# A helical minibinder against a Companilactobacillus topology modulation protein

## The starting design

The starting design is a 68-residue minibinder with two helices joined by a long loop. Its target is a topology modulation protein from Companilactobacillus, possibly a single domain of it. All structures and binding effects here are computed, not measured.

Target sequence: MHIIIVGNSGTGKSTLSKKIARITGYPLMHLDSLWHTTDYSDNAKIWFDRQQTLFMNQVNWIIDGNYARTMNLRIPQADIIIWLKVSRIKSLFRVLKRSLLWRIDKSSRAEMPEQFSEHLDSDYLDFLRTIFVYDDDKILRLIEKYKKDDAQIFIITNTRAKRHLLKKMSRL

Starting binder: DAEREAEYEDLQDTLNALGYQYDNVDFDDAPSGDPESVSEYSPDAQRSLRRLRRLMRLVRRQMRELRQ

A model of the two together, with the target as the first chain:
């Protein structure tokens, strides 16, 4: 049984993934945790891709993450695709709150590139908006392009859908 | 305390969003979305990737300082 989980930042995706792993007993890979252990180099990308391929050699697995570049590796093998959706309005409010109350230490800001510090209020806000806007259409296109014909898709928008999903996971 | 843990979680969400944007820039340079088609990064994409790497490193540093 092969499960992938996608969702925007701040949707509780990691908490859901851990709960599914506990219920099923399946090994879990968090792509976010894996990627952010690296130096973000081109060699790190090769290593990151290889870790996924090796992990997917297991009989059962859960992979959590939105990394579009490698979805062609994961989606064709997925029996279950879980899409955790959160209101875009809530996600936008979190982004705006952080950008307006930006409190990365001023000494840390002094270490940032000049373009970041010279245009902080306007450029920083615009930059954060582009970072936190996720392209649902891209994810949908990748799922449609690569999914197995019999893959089950669960779109989770509320607590009732989440409970139903967890009940199904307990029967695997 | 609760305030530091909330800040750590906010930084974690920021870090993950930066990672996804790095991935989006990297993926968008592939022709027709074919992951086996490799293309050279545009100058704008190269600048964005460098900026994103610097920001990811900065956010990780801040997160480490909160956990000390």
């Amino acid at each position: 049984m092969h499960i992938i989980i996608v969702g925007n930042s701040g949707t509780g995706k990691s908490t859901l993934s851990k709960k599914i792993a506990r219920i099923t007993g399946y090994p879990l890979m968090h792509l976010d945790s894996l990627w952010h252990t690296t130096d973000y180099s081109d060699n790190a990308k090769i290593w990151f891709d290889r870790q996924q391929t090796l992990f997917m050699n297991q009989v059962n697995w859960i992979i959590d993450g939105n990394y579009a570049r490698t979805m062609n590796l994961r989606i064709p093998q997925a029996d279950i695709i879980i899409w955790l959706k959160v209101s875009r309005i809530k996600s936008l409010f979190r982004v705006l709150k952080r950008s307006l109350l930006w409190r990365i230490d001023k000494s840390s800001r002094a270490e940032m590139p000049e373009q970041f510090s010279e245009h902080l209020d306007s450029d920083y806000l615009d930059f954060l908006r582009t970072i936190f806007v996720y392209d649902d259409d891209k994810i949908l296109r990748l799922i449609e392009k690569y999914k197995k014909d019999d893959a089950q898709i669960f779109i989770i928008t509320n607590t009732r859908a989440k409970r139903h999903l967890l009940k199904k996971m307990s029967r695997l | 305390d609760a305030e530091r843990e909330a800040e750590y979680e906010d930084l974690q969400d920021t870090l993950n969003a930066l990672g996804y944007q790095y991935d989006n820039v990297d993926f968008d340079d592939a022709p027709s979305g074919d992951p086996e088609s490799v293309s050279e990064y545009s100058p704008d994409a190269q600048r964005s990737l460098r900026r994103l790497r610097r920001l990811m490193r900065l956010v990780r540093r801040q997160m480490r300082e909160l956990r000390q």

Helix 1 supplies most of the interface. Its Leu15 and Tyr22 rest on the target's His36 and Trp35, and its Leu18 on the target's Phe127 and Ile131. Farther along, binder Asp23, Asp26, Phe27 and Asp28 meet a basic patch formed by target Lys45, Arg69 and Lys138. Helix 2 lies against the target's Phe127, His36 and Tyr40.

Each variant is built on the incumbent, the best design so far, and compared with it.

## The central face and the helix flanks

N16D has a negative predicted effect. Binder Asn16, in helix 1, packs against the target's Asp32. Aspartate keeps that contact but brings two negative charges together, so repulsion is the likely cost. The starting design remains the incumbent.

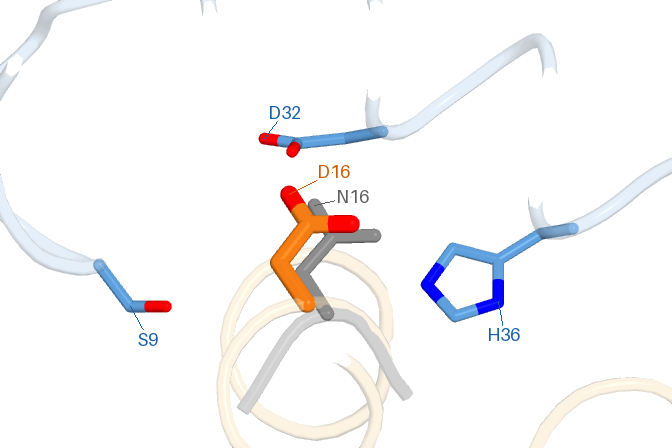
N16D beside target Ser9, Asp32 and His36, with the old side chain in gray, the new one in orange and target residues in blue. Dashes in these pictures mark polar contacts in a single prediction; only those that persist from model to model count as bonds in the text.

For D13I+R60K, the predicted effect is positive. In helix 1, Ile13 keeps the backbone hydrogen bond that Asp13 makes to target Ser9 and adds packing on Ser9 and Gly10. In helix 2, Lys60 preserves the arginine's hydrogen bonds to the backbone of target His36 and Thr38 and its contact with Tyr40, although neither it nor binder Met56 now packs on His36. The added nonpolar contact may help, but the two changes cannot be separated. Both are carried forward.

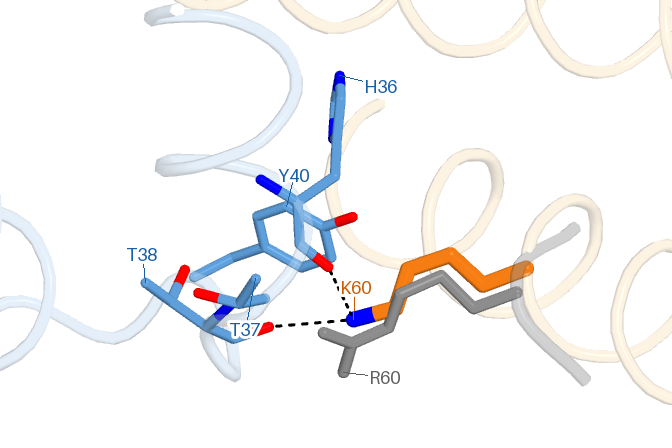
R60K with target His36, Thr37, Thr38 and Tyr40.

R54K+L55N comes out roughly neutral in the prediction. Neither helix 2 position has a steady target contact in the incumbent. Lys54 now forms a salt bridge with target Glu114, and Asn55 touches Pro113. The pose shifts, bringing binder Glu7 to target Arg98 and moving Ile13 from target Ser9 and Gly10 to Arg94. Gains and losses may cancel, and the pair is not kept.

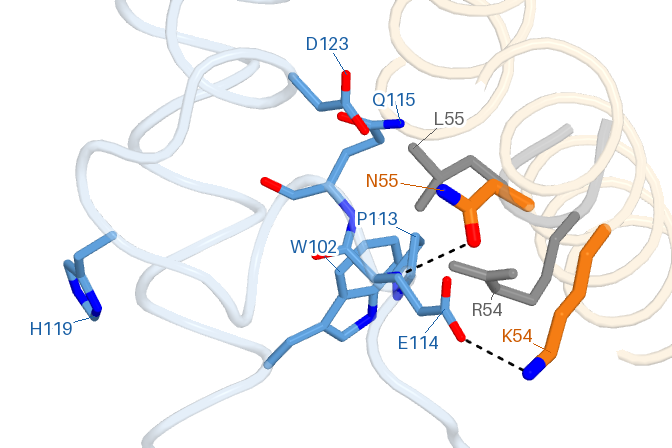
R54K+L55N with nearby target residues, including Pro113, Glu114 and Gln115.

The predicted effect of E3F+D10Q is also about neutral. Early in helix 1, Glu3 only grazes target Arg98, and phenylalanine finds no lasting partner. Gln10 trades the aspartate's salt bridge with target Arg94 for packing on Leu96, while binder Arg51 gains contact with target Tyr124. The salt bridge seems dispensable in this setting, but the incumbent stays.

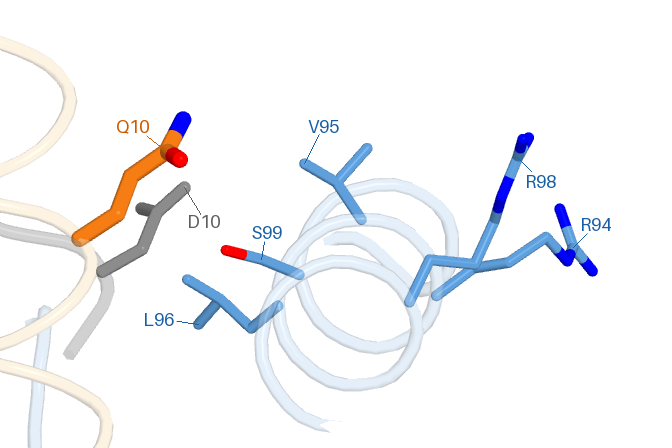
D10Q with target Arg94, Val95, Leu96, Arg98 and Ser99.

## Helix 1 at the basic and acidic sites

F27D gives a negative predicted effect. Binder Phe27 packs on target Ala68, Arg69 and Lys138, whereas aspartate hardly reaches Arg69. Binder Asp23 also loses its hydrogen bonds to the backbone of target Ala68 and Arg69, though Tyr20 gains contacts. Arginine and lysine have long nonpolar stems, and covering them with a ring apparently matters more here than offering another opposite charge.

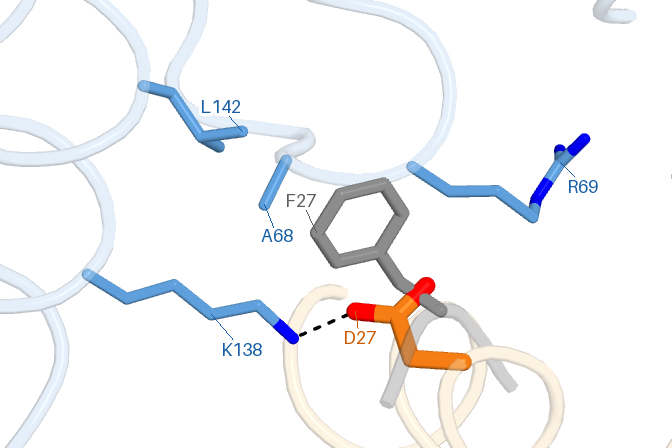
F27D among target Ala68, Arg69, Lys138 and Leu142.

N16D, now made on the D13I+R60K incumbent, again has a negative predicted effect. This time Asp16 gains a hydrogen bond to target His36, yet it still sits against target Asp32. The same result in two backgrounds supports charge repulsion as the explanation.

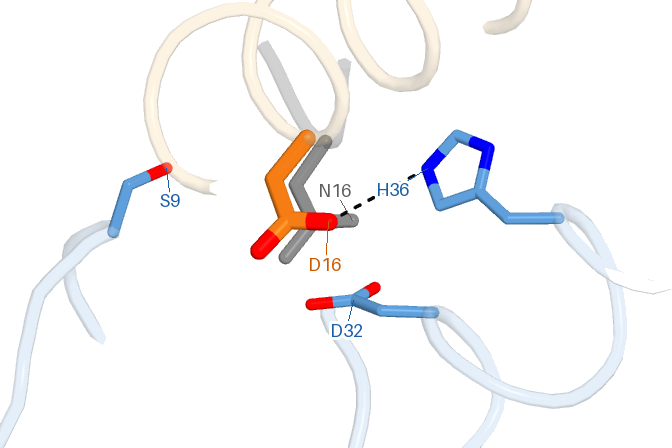
N16D with target Ser9, Asp32 and His36.

## Helix 2 and the middle of helix 1

With R54F, the predicted effect is negative. Binder Arg54 has no steady partner, while phenylalanine packs on target Met112, Pro113 and Phe116. These contacts look chemically suitable and do not explain the result. New hydrophobic packing does not guarantee a better design.

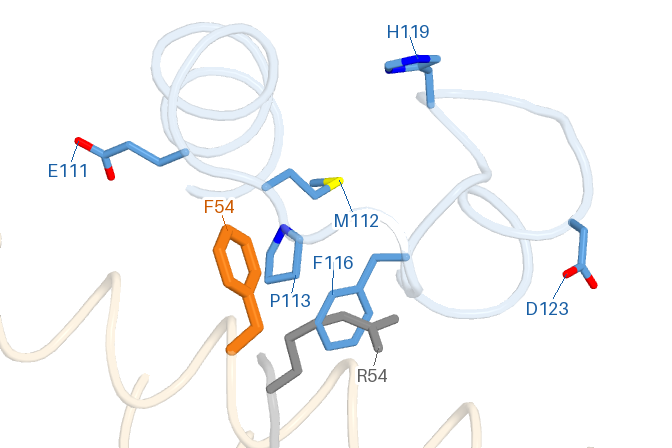
R54F with nearby target residues, including Met112, Pro113 and Phe116.

G19V has a strongly negative predicted effect. Binder Gly19, midway along helix 1, makes only faint contact with target Trp35, His36 and Tyr67. With valine, no reliable pose emerges, so specific contacts cannot be read. Glycine probably lets the helix approach these rings closely, leaving no room for a branched side chain.

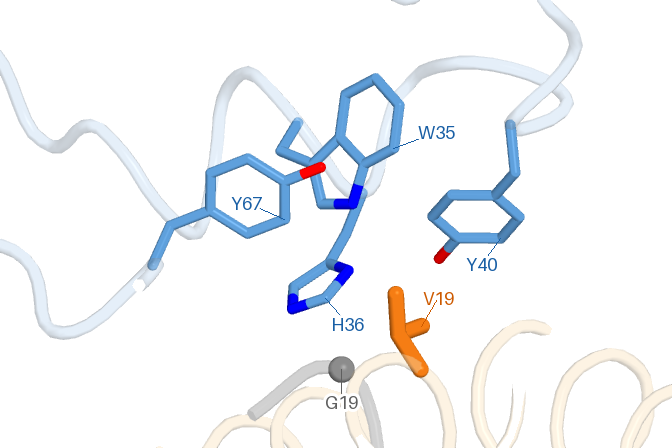
G19V with target Trp35, His36, Tyr40 and Tyr67.

R57I leaves the prediction essentially unchanged. Binder Arg57, in helix 2, hydrogen-bonds to the backbone of target Asp39 and packs on Tyr40. Isoleucine keeps only the packing, which suggests the hydrogen bond adds little. The incumbent retains arginine.

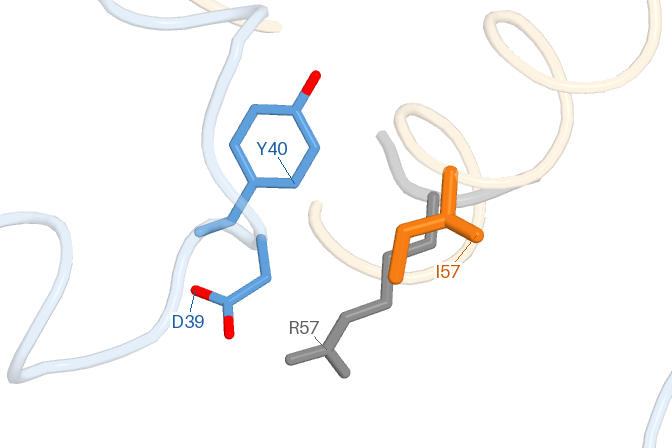
R57I beside target Asp39 and Tyr40.

## Along helix 1

The predicted effect of E9R+Y22F is negative. Binder position 9 has no steady target contact with either side chain, and Phe22 packs on target Trp35 just as tyrosine does. Elsewhere, binder Ile13 loses its hold on target Ser9 and Gly10, while Arg51 gains target Tyr124. The charge reversal, the missing hydroxyl or both could be responsible.

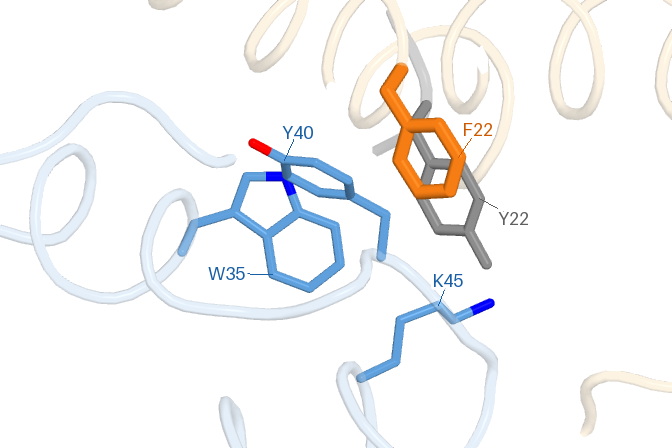
Y22F with target Trp35, Tyr40 and Lys45.

E3N is close to neutral in its predicted effect and is not kept. Asparagine gives up Glu3's glancing contact with target Arg98, which binder Leu11 now packs against. Together with the earlier phenylalanine variant, this suggests position 3 lies outside the working interface.

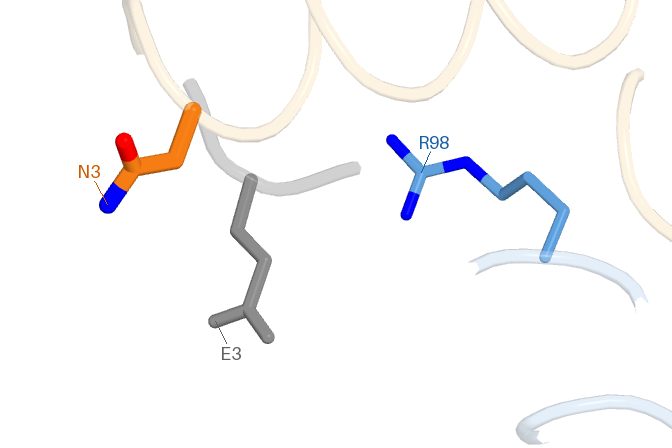
E3N near target Arg98.

For Y20Q, the predicted effect is positive, and the variant becomes the incumbent. Binder Tyr20 and Gln20 both pack on target Asn66. The differences lie elsewhere: binder Arg51 and Leu55 gain packing on target Tyr124 and Leu100, Arg54 forms a salt bridge with target Glu118, and Ile13 stops packing on target Ser9. A slimmer, flexible amide may suit this polar spot and let helix 2 settle, though the local contacts alone do not explain the gain.

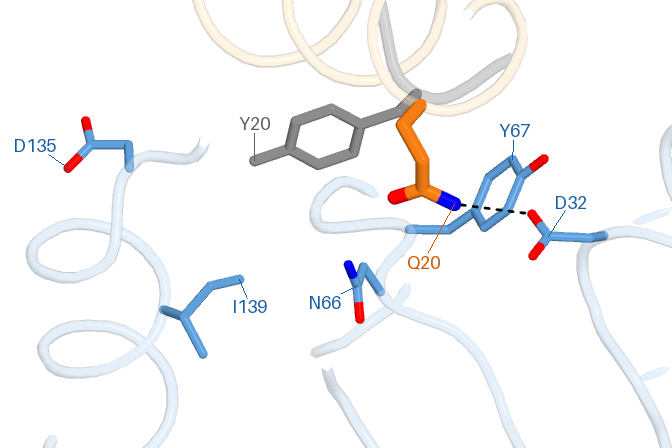
Y20Q with nearby target residues, including Asp32, Asn66 and Tyr67.

## The loop and the contacts on either side

E36D makes no appreciable predicted difference. This binder loop position has no steady target contact with either acid, so shortening the side chain while preserving its charge alters little. Glu36 stays.

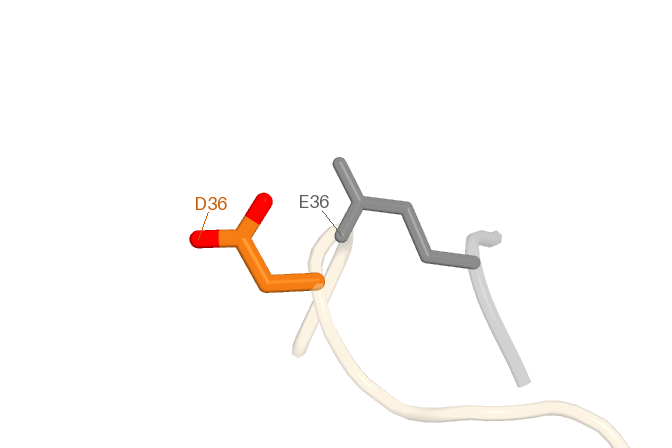
E36D with the old binder laid onto the new pose and no target residue close enough to be drawn.

D23E+D28Q has a large negative predicted effect. Binder Asp23 packs on target Tyr67 and Ala68 and hydrogen-bonds to the backbone of Ala68 and Arg69. Glutamate gains a salt bridge with Arg69 but loses those backbone bonds, perhaps because it is one carbon too long. Neutral Gln28 loses the aspartate's salt bridge with target Lys138. Both losses are plausible causes, and their shares are unknown.

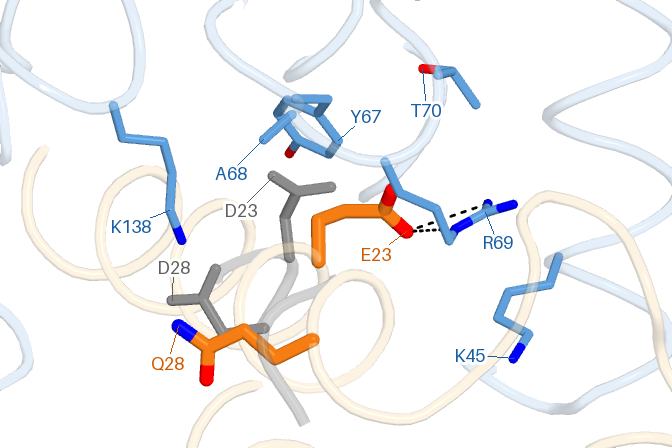
D23E+D28Q with nearby target residues, including Tyr67, Ala68, Arg69 and Lys138.

With Y22M+K60H, the predicted effect is strongly negative. Binder Met22 still packs on target Trp35 and adds Tyr40, but lacks a flat aromatic face. His60 gains packing on target His36 and a hydrogen bond to Tyr40, yet keeps only the His36 backbone bond, losing the one Lys60 makes to Thr38. The salt bridge from binder Asp28 to target Lys138 also disappears. The damage may extend across the interface and cannot be assigned to one change.

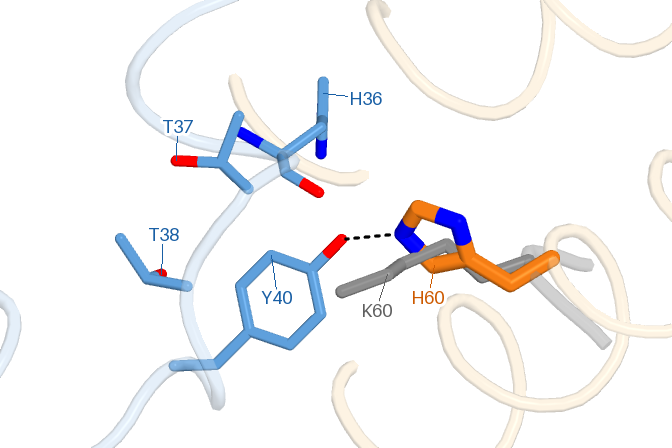
K60H with target His36, Thr37, Thr38 and Tyr40.

V38I yields a positive predicted effect and is carried forward. In the binder loop, Val38 scarcely meets target Asp42, while Ile38 hydrogen-bonds to it through the backbone. The pose shifts: binder Ile13, Ala17 and Asp26 gain packing on target Arg94, Ile131 and Arg69, respectively, while binder Asp10, Gln20 and Arg51 each lose some. Isoleucine's side chain cannot hydrogen-bond, so it probably acts indirectly, by repositioning the loop.

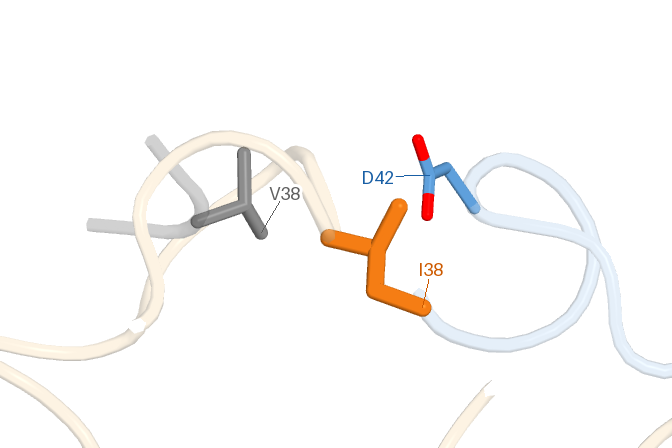
V38I beside target Asp42, with the old binder laid onto the new pose.

## Helix 1 near the target's arginines and Ile131

The predicted effect of D10Y+A17V is strongly negative. Binder Tyr10 replaces the aspartate's salt bridges to target Arg94 and Arg98 with packing on Leu92. Val17 touches target Ile131, as alanine does, but is bulkier and less suited to a helix. The pose shifts, and binder Asp23 and Asp26 lose packing on target Ala68 and Arg69. Since an earlier variant tolerates losing Asp10, added bulk is a plausible cause, though neither change is tested alone here.

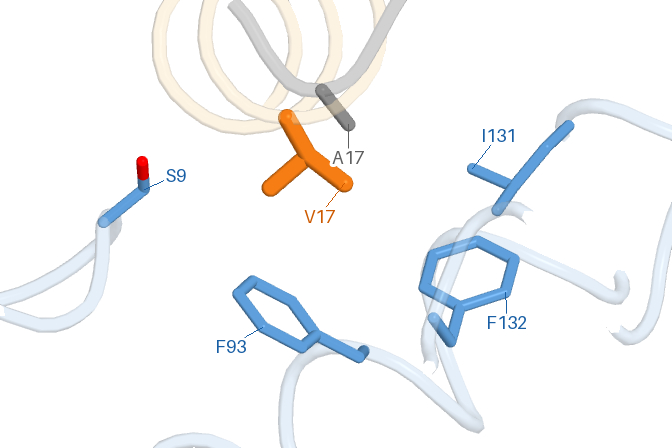
A17V with target Ser9, Phe93, Ile131 and Phe132.

## What this target wants

The best design overall carries D13I+Y20Q+V38I+R60K. It is predicted to be far better than the start, with a confidently modelled interface.

Final binder: DAEREAEYEDLQITLNALGQQYDNVDFDDAPSGDPESISEYSPDAQRSLRRLRRLMRLVKRQMRELRQ

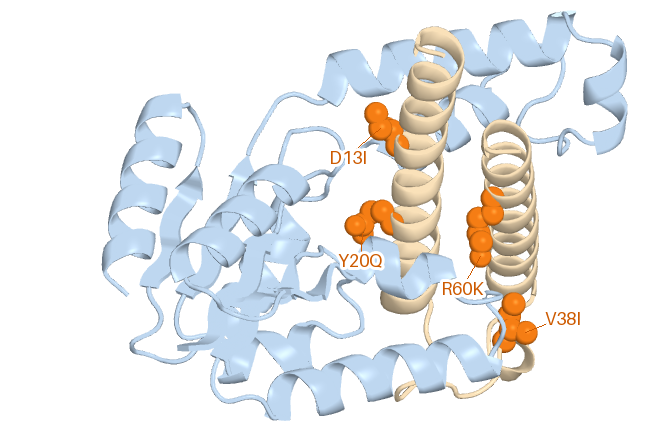
The final complex, with the target in pale blue, the binder in pale orange and side chains that differ from the start as orange spheres.

The predictions favor a closely seated helix 1, with glycine at binder position 19, neutral asparagine at 16 beside target Asp32, and glutamine over tyrosine at 20 by target Asn66. In the final model, binder Leu15, Leu18 and Tyr22 cover target His36, Phe127 and Trp35.

At the basic patch, they favor an aromatic ring at binder position 27, flanked by short acids: Asp23 for the backbone of target Ala68 and Arg69, Asp26 for Lys45 and Arg69, and Asp28 for Lys138. They also favor isoleucine at loop position 38 and the pairing of nonpolar Ile13 with Lys60, whose long, basic side chain reaches the backbone of target His36 and Thr38. Binder positions 3, 36 and 57 tolerate the replacements tried.

The clearest changes to avoid are valine at 19, aspartate at 16 or 27, and phenylalanine at 54. Evidence against altering Ala17, Tyr22, Asp23 and Asp28 comes only from paired changes. Overall, the predictions favor preserving close fit and backbone hydrogen bonds over adding bulk or charge for the sake of a new contact.